# A helical minibinder against a Toprim domain-containing protein

The binder covered a mostly helical surface of a Toprim domain-containing protein from a Nitrospirota bacterium, where hydrophobic side chains lay among acidic and basic ones. The binder, 85 residues long, met this surface with its first two helices.

Target sequence: MKLDIEEIEYIRRIFDDLLYLNRSIPIIVEGKRDRIALKRLGLEGKIILLHRGQNIYEFCEDILKKYEKVILLIDWDKRGEQLYQKVTDLLKGHFEEYSIFRETLIRLFGKEIKEVEEIPKILREYGIFQ

Starting binder sequence: SEEDRREIDRLLNKLILVLALLAVAVPYALAASPNEASRQLRADYMRLKRRYRALVEKADRGEVTLEEARREVESIRREAEEAMQ

Binder helix 1 ran across target Y10, I14, L21, I100 and F101, while helix 2 faced the stretch from E96 to R107. All structures and binding outcomes were computed, not measured. Each variant was compared with the parent sequence, the best design up to that point.

## 1. V18Q+V56Y

The predicted effect of V18Q+V56Y on binding was strongly negative. Both valines had only grazed the target. Q18 now packed against target Y10 and Y56 against R107, but binder I16 and Y52 lost their hold on R107. The new contacts may have come at the expense of better ones. The starting sequence remained the parent.

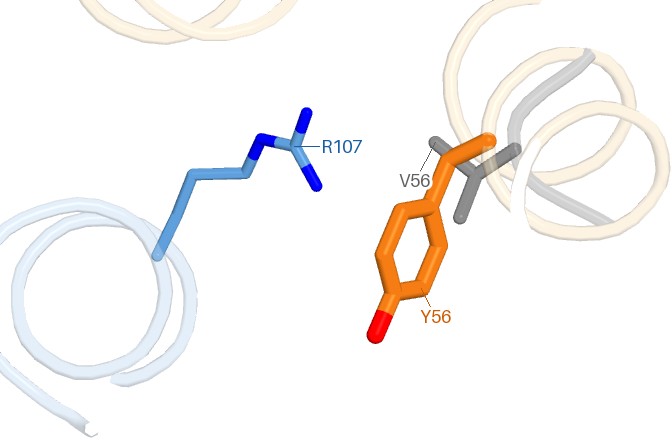
V56Y beside target R107, with the old side chain gray, the new one orange and target residues blue. Only one of the repeated predictions is pictured each time, with dashes for its possible hydrogen bonds; the text goes by what most predictions agree on, which may be fewer bonds.

## 2. K49H

K49H, placed in the parent sequence, seemed favorable to predicted binding. The helix 2 lysine had hydrogen-bonded to target S99 and the backbone of E96. Histidine gave up those bonds, still rested on I100 and formed a hydrogen bond to E103. Its shorter, stiffer side chain may have offered a better-placed polar group. K49H was carried forward.

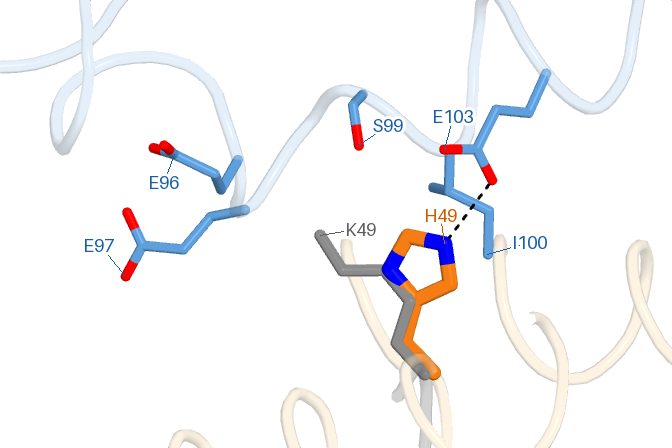
K49H with target E96, E97, S99, I100 and E103.

## 3. V24R

The V24R variant was predicted to bind far less avidly than the parent sequence. Valine, in helix 1, had packed against target D17, L21 and F101. Arginine formed a salt bridge with D17 but left the hydrophobic residues, and binder L17 and L21 lost contact with target I14. The ion pair apparently could not repay the lost packing.

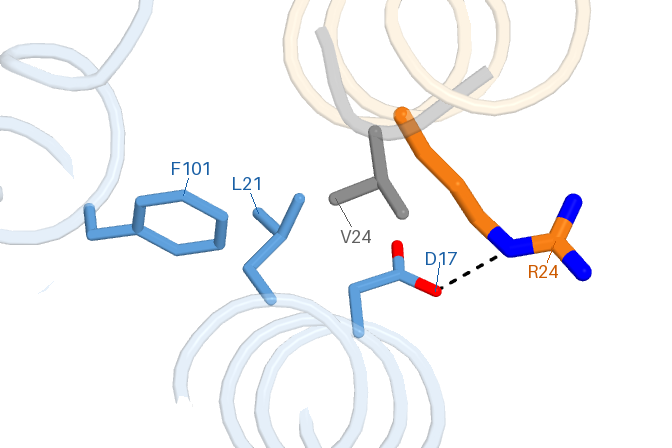
V24R with target D17, L21 and F101.

## 4. I16M+P27M

I16M+P27M made the modelled binder neither tighter nor looser, and was not retained. M16 exchanged target I100 for R107, while M27 added E97 and F101 to proline's contacts with L21 and Y98. Binder Y28 gained a hydrogen bond to target D17, and Y45 lost its bond to the E97 backbone. Gains and losses may have cancelled.

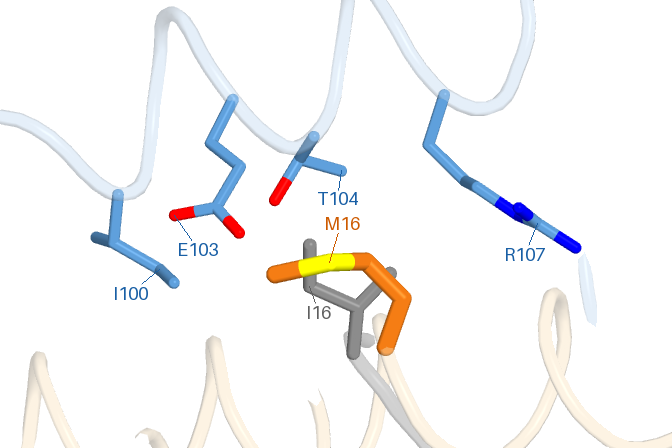
I16M with target I100, E103, T104 and R107.

## 5. V24R+Y52F

Following V24R+Y52F, the binder was expected to hold the target less tightly. R24 again traded hydrophobic packing for a salt bridge with target D17. In helix 2, removing the hydroxyl of Y52 removed its hydrogen bond to target R107. Since V24R alone had fared poorly, the decline could not be assigned to Y52F.

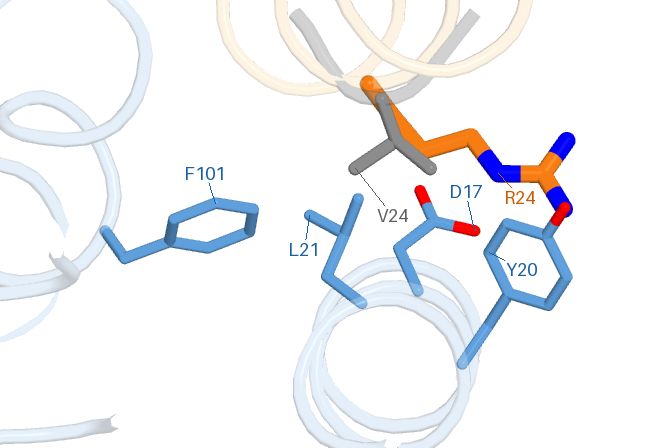
V24R with target D17, Y20, L21 and F101.

## 6. L19Y+H49M

With L19Y+H49M, the binder ranked far below the parent sequence in predicted binding. Y19 packed against target I100, which leucine had only brushed. M49 also rested on I100 but could not reproduce histidine's hydrogen bond to E103. Either that loss or the added bulk at position 19 could have been responsible.

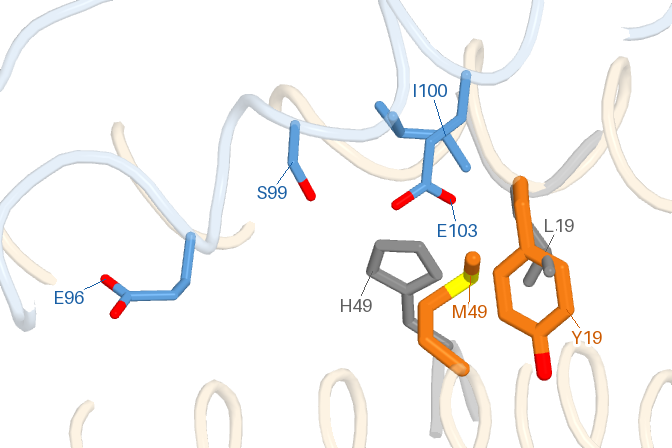
H49M and L19Y with target E96, S99, I100 and E103.

## 7. K14R+L19I

The computed effect of K14R+L19I on binding was neutral. Binder K14 had formed a salt bridge with target D4, and arginine extended the pairing to E6 and E7. I19 made fuller contact with target I100. Exposed ion pairs often contribute little because water competes for them, which may have applied here. The parent sequence stood.

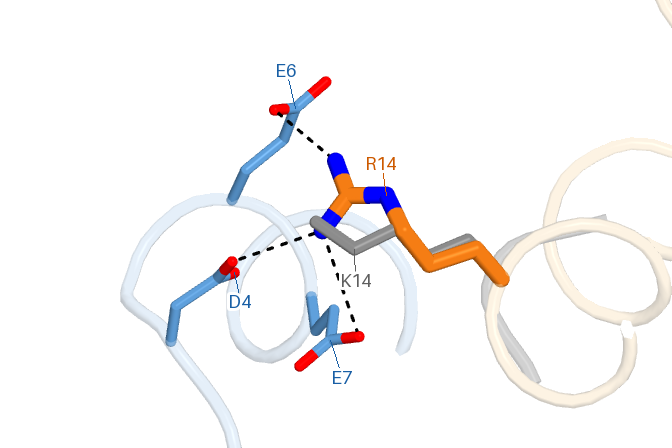
K14R with target D4, E6 and E7.

## 8. N13V+H49R

N13V+H49R appeared inconsequential for predicted binding and was not kept. V13 lost asparagine's hydrogen bond to target R107 but packed against R107 and M1. R49 left I100 and E103 to bond with the E96 backbone, as the original lysine had. The new contacts may have compensated, so the bond to E103 did not appear indispensable.

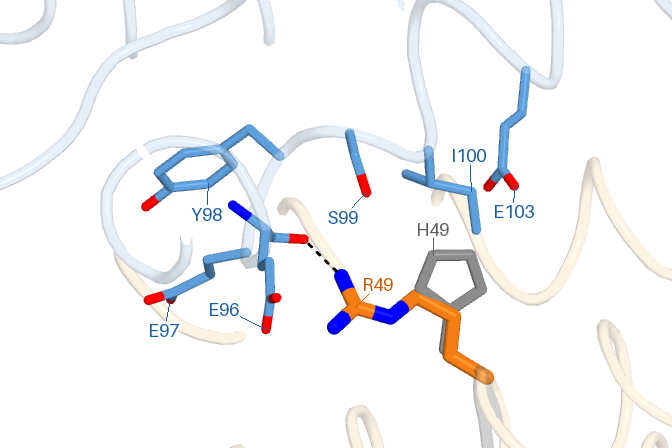
H49R with target E96, E97, Y98, S99, I100 and E103.

## 9. I16M

The I16M variant was predicted to bind much less avidly than the parent sequence. Methionine kept isoleucine's contacts with target I100, E103 and T104 and added R107, so the contacts did not explain the decline. A rigid, branched side chain may have fitted better. In hindsight, P27M had probably offset this penalty in variant 4.

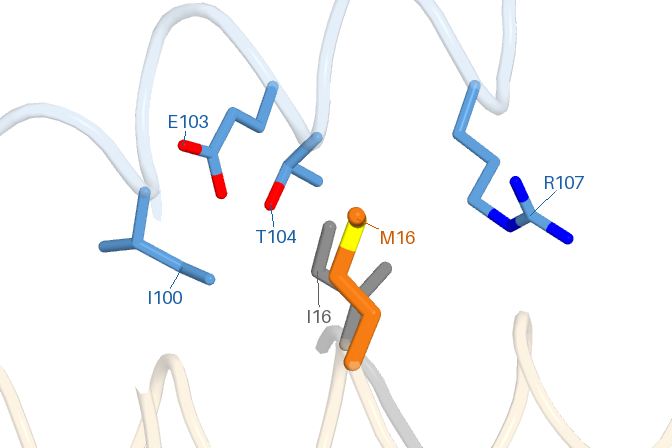
I16M with target I100, E103, T104 and R107.

## 10. A20I+M46Y

A20I+M46Y made the modelled binder far looser. Binder A20 had touched target I14 and I100, and isoleucine also reached F101 and T104. Y46, in helix 2, added hydrogen bonds to target K69 and E97. However, binder K14 lost its salt bridge to D4, and both K14 and L17 left E7. Either larger residue may have displaced that part of helix 1.

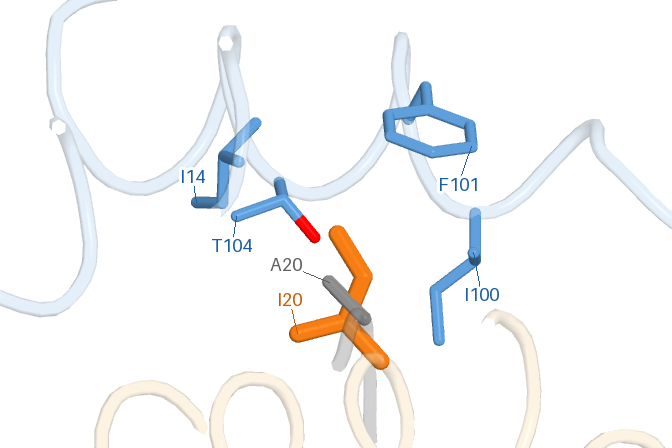
A20I with target I14, I100, F101 and T104.

## 11. L21I

Following L21I, the binder was expected to bind about as tightly as before. Both isomers packed against target Y10, R13 and I14, suggesting that this helix 1 site tolerated either branching pattern. Binder R53 lost its hydrogen bond to target S99 at no evident cost. Leucine stayed in the parent sequence.

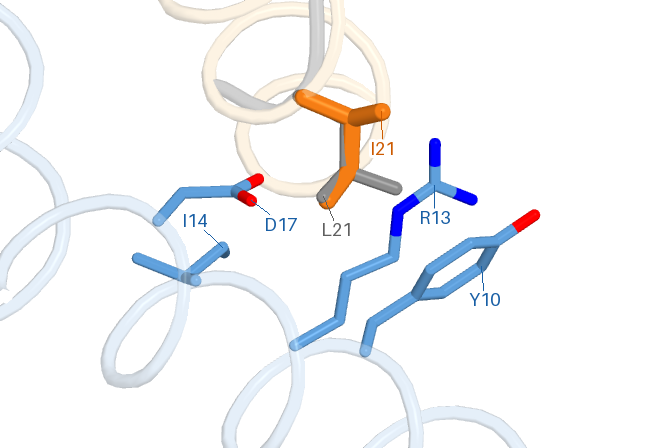
L21I with target Y10, R13, I14 and D17.

## 12. A20M

With A20M, the binder ranked below the parent sequence in predicted binding. Methionine added target F101 to alanine's contacts, but binder V24 lost F101, L21 lost I14 and K14 lost E7. The longer aliphatic chain seemed to disturb its neighbors' packing without supplying enough in return.

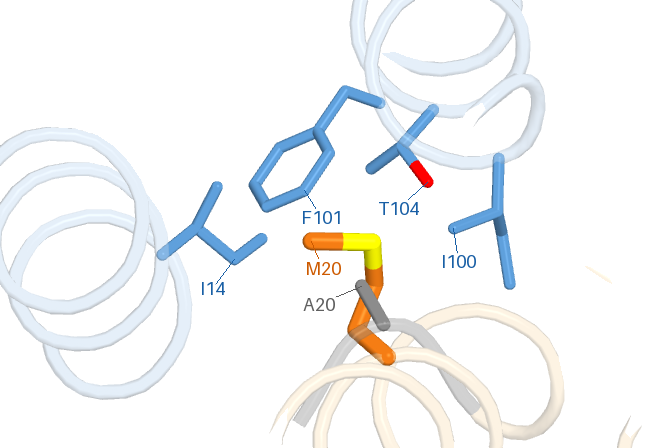
A20M with target I14, I100, F101 and T104.

## 13. Y45H+R53V

The predicted effect of Y45H+R53V on binding was negative. Binder Y45 had packed against target E97 and bonded to its backbone, while R53 had a hydrogen bond to S99 and a salt bridge to E103. The shorter replacements scarcely reached the target. Helix 2 probably lost useful anchoring, though each mutation's share was unresolved.

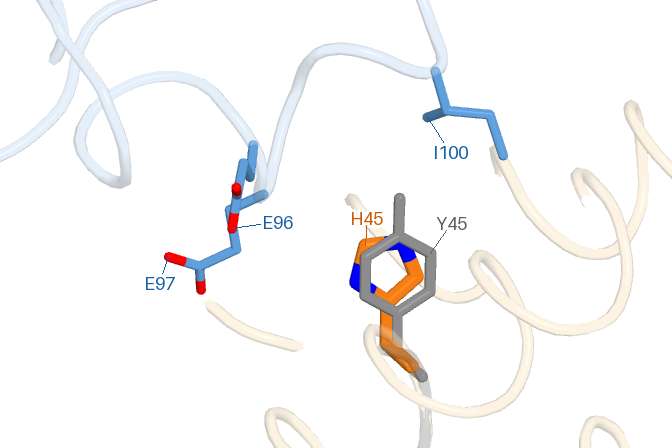
Y45H with target E96, E97 and I100.

## 14. R42N

R42N seemed to make little difference to predicted binding and was not adopted. The helix 2 arginine had formed a salt bridge with target E97 while lying near the positive K69. Asparagine withdrew from both, so the lost attraction and relieved repulsion may have balanced.

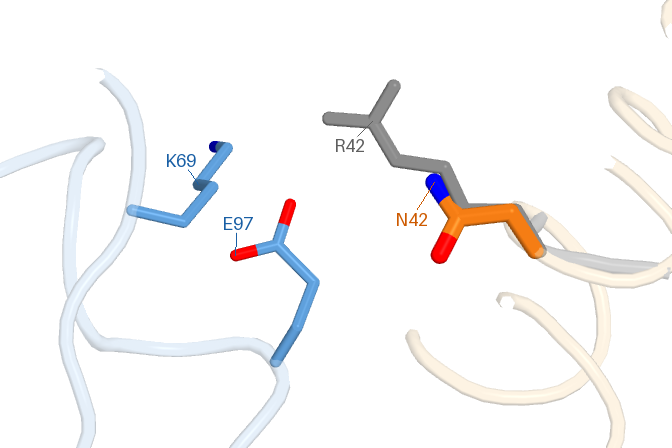
R42N with target K69 and E97.

## 15. N13D+P27M

The N13D+P27M variant was predicted to bind more avidly and became the parent sequence. D13 turned a hydrogen bond with target R107 into a salt bridge. M27 again spread across target L21, E97, Y98 and F101, and binder Y28 bonded to D17, although L17 and L21 lost target I14. Charge pairing and broader packing could both have helped; variants 4 and 9 offered indirect support for methionine.

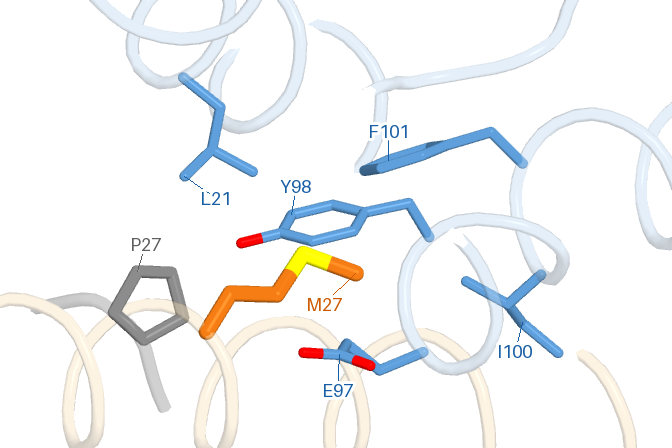
P27M with target L21, E97, Y98, I100 and F101.

## 16. V24R+T65S

V24R+T65S made the modelled binder looser than its new parent. Loop position 65 had no persistent target contact with either residue. R24 once more gained a salt bridge to target D17 and lost F101, while binder A20 lost I14. Given its earlier behavior, arginine was the likelier cause.

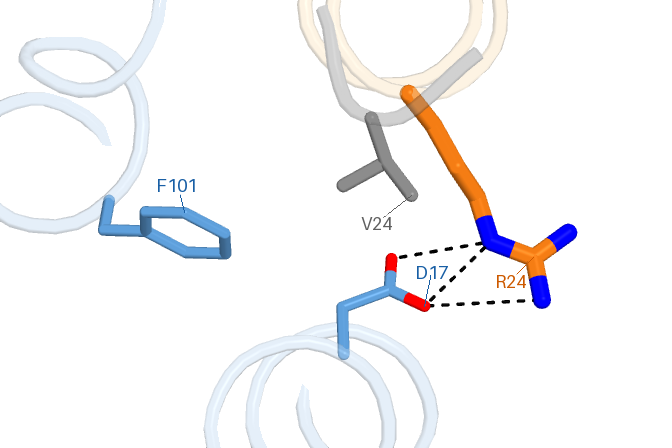
V24R with target D17 and F101.

## 17. A20L+M46L

Following A20L+M46L, the binder was expected to bind less tightly. L20 reached beyond target I14 to I100, F101 and T104, while L46 preserved the contact with E96. Binder Y28 no longer packed against target D17. The contacts gave no clear explanation, but the result resembled those with other large aliphatic residues at position 20.

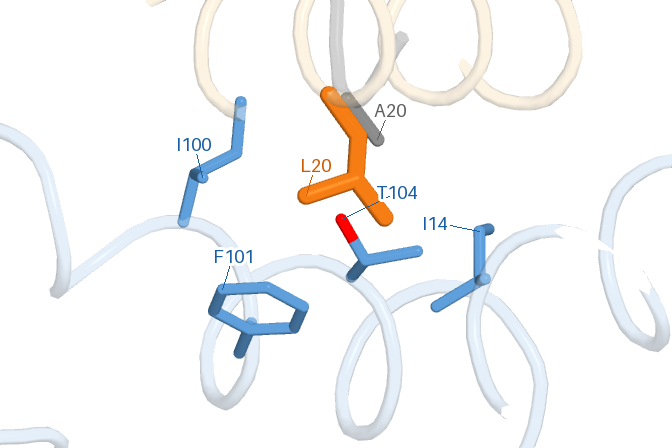
A20L with target I14, I100, F101 and T104.

## 18. L19S+A20Y

With L19S+A20Y, the binder ranked above the parent sequence in predicted binding, and both mutations were kept. S19, like leucine, hardly met target I100. Where alanine had touched only I14, binder Y20 also packed against target Y10, R13, I100 and F101 and hydrogen-bonded to D17. Binder V24 gave up F101, and K14 gained a salt bridge to E6. A broad ring with a polar tip may have supplied what the aliphatic residues lacked, although a contribution from serine could not be excluded.

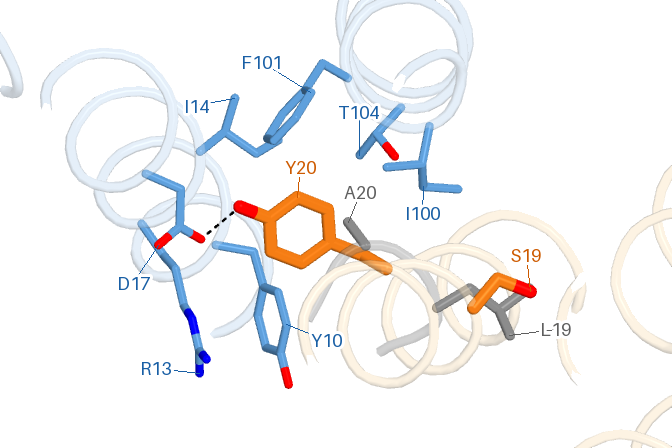
A20Y and L19S with target Y10, R13, I14, D17, I100, F101 and T104.

## The final design and the target's preferences

The best design carried N13D+L19S+A20Y+P27M+K49H. Its interface was modelled with confidence, and it was predicted to bind far better than the starting sequence.

Final binder sequence: SEEDRREIDRLLDKLILVSYLLAVAVMYALAASPNEASRQLRADYMRLHRRYRALVEKADRGEVTLEEARREVESIRREAEEAMQ

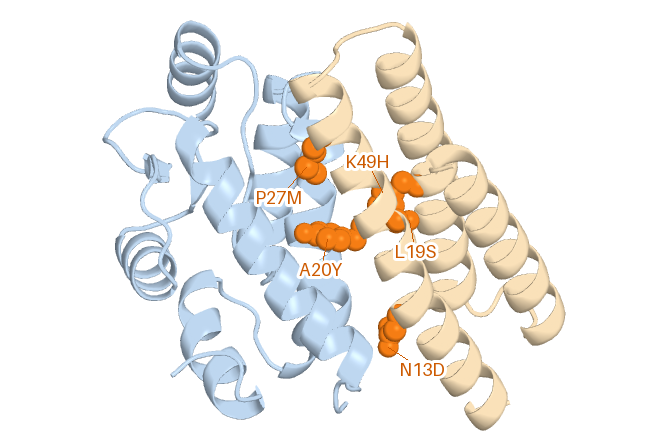
The final complex, with the target pale blue, the binder pale orange and side chains that differ from the start as orange spheres.

Along binder helix 1, the predictions favored isoleucine at 16 against target E103 and T104, leucine or isoleucine at 21 against Y10, and valine at 24. They also favored, each as part of a paired change, tyrosine at 20 spanning the hydrophobic center to D17, methionine at 27 over Y98 and F101, and aspartate at 13 opposite R107. On helix 2, they favored histidine at 49 bonded to target E103, and keeping Y45 and R53 within reach of E97 and E103.

The predictions argued against arginine at binder position 24, methionine at 16 on its own, large aliphatic residues at 20, and shortening 45 and 53 together. Additional contacts were no guarantee of improvement, particularly when neighboring residues lost theirs.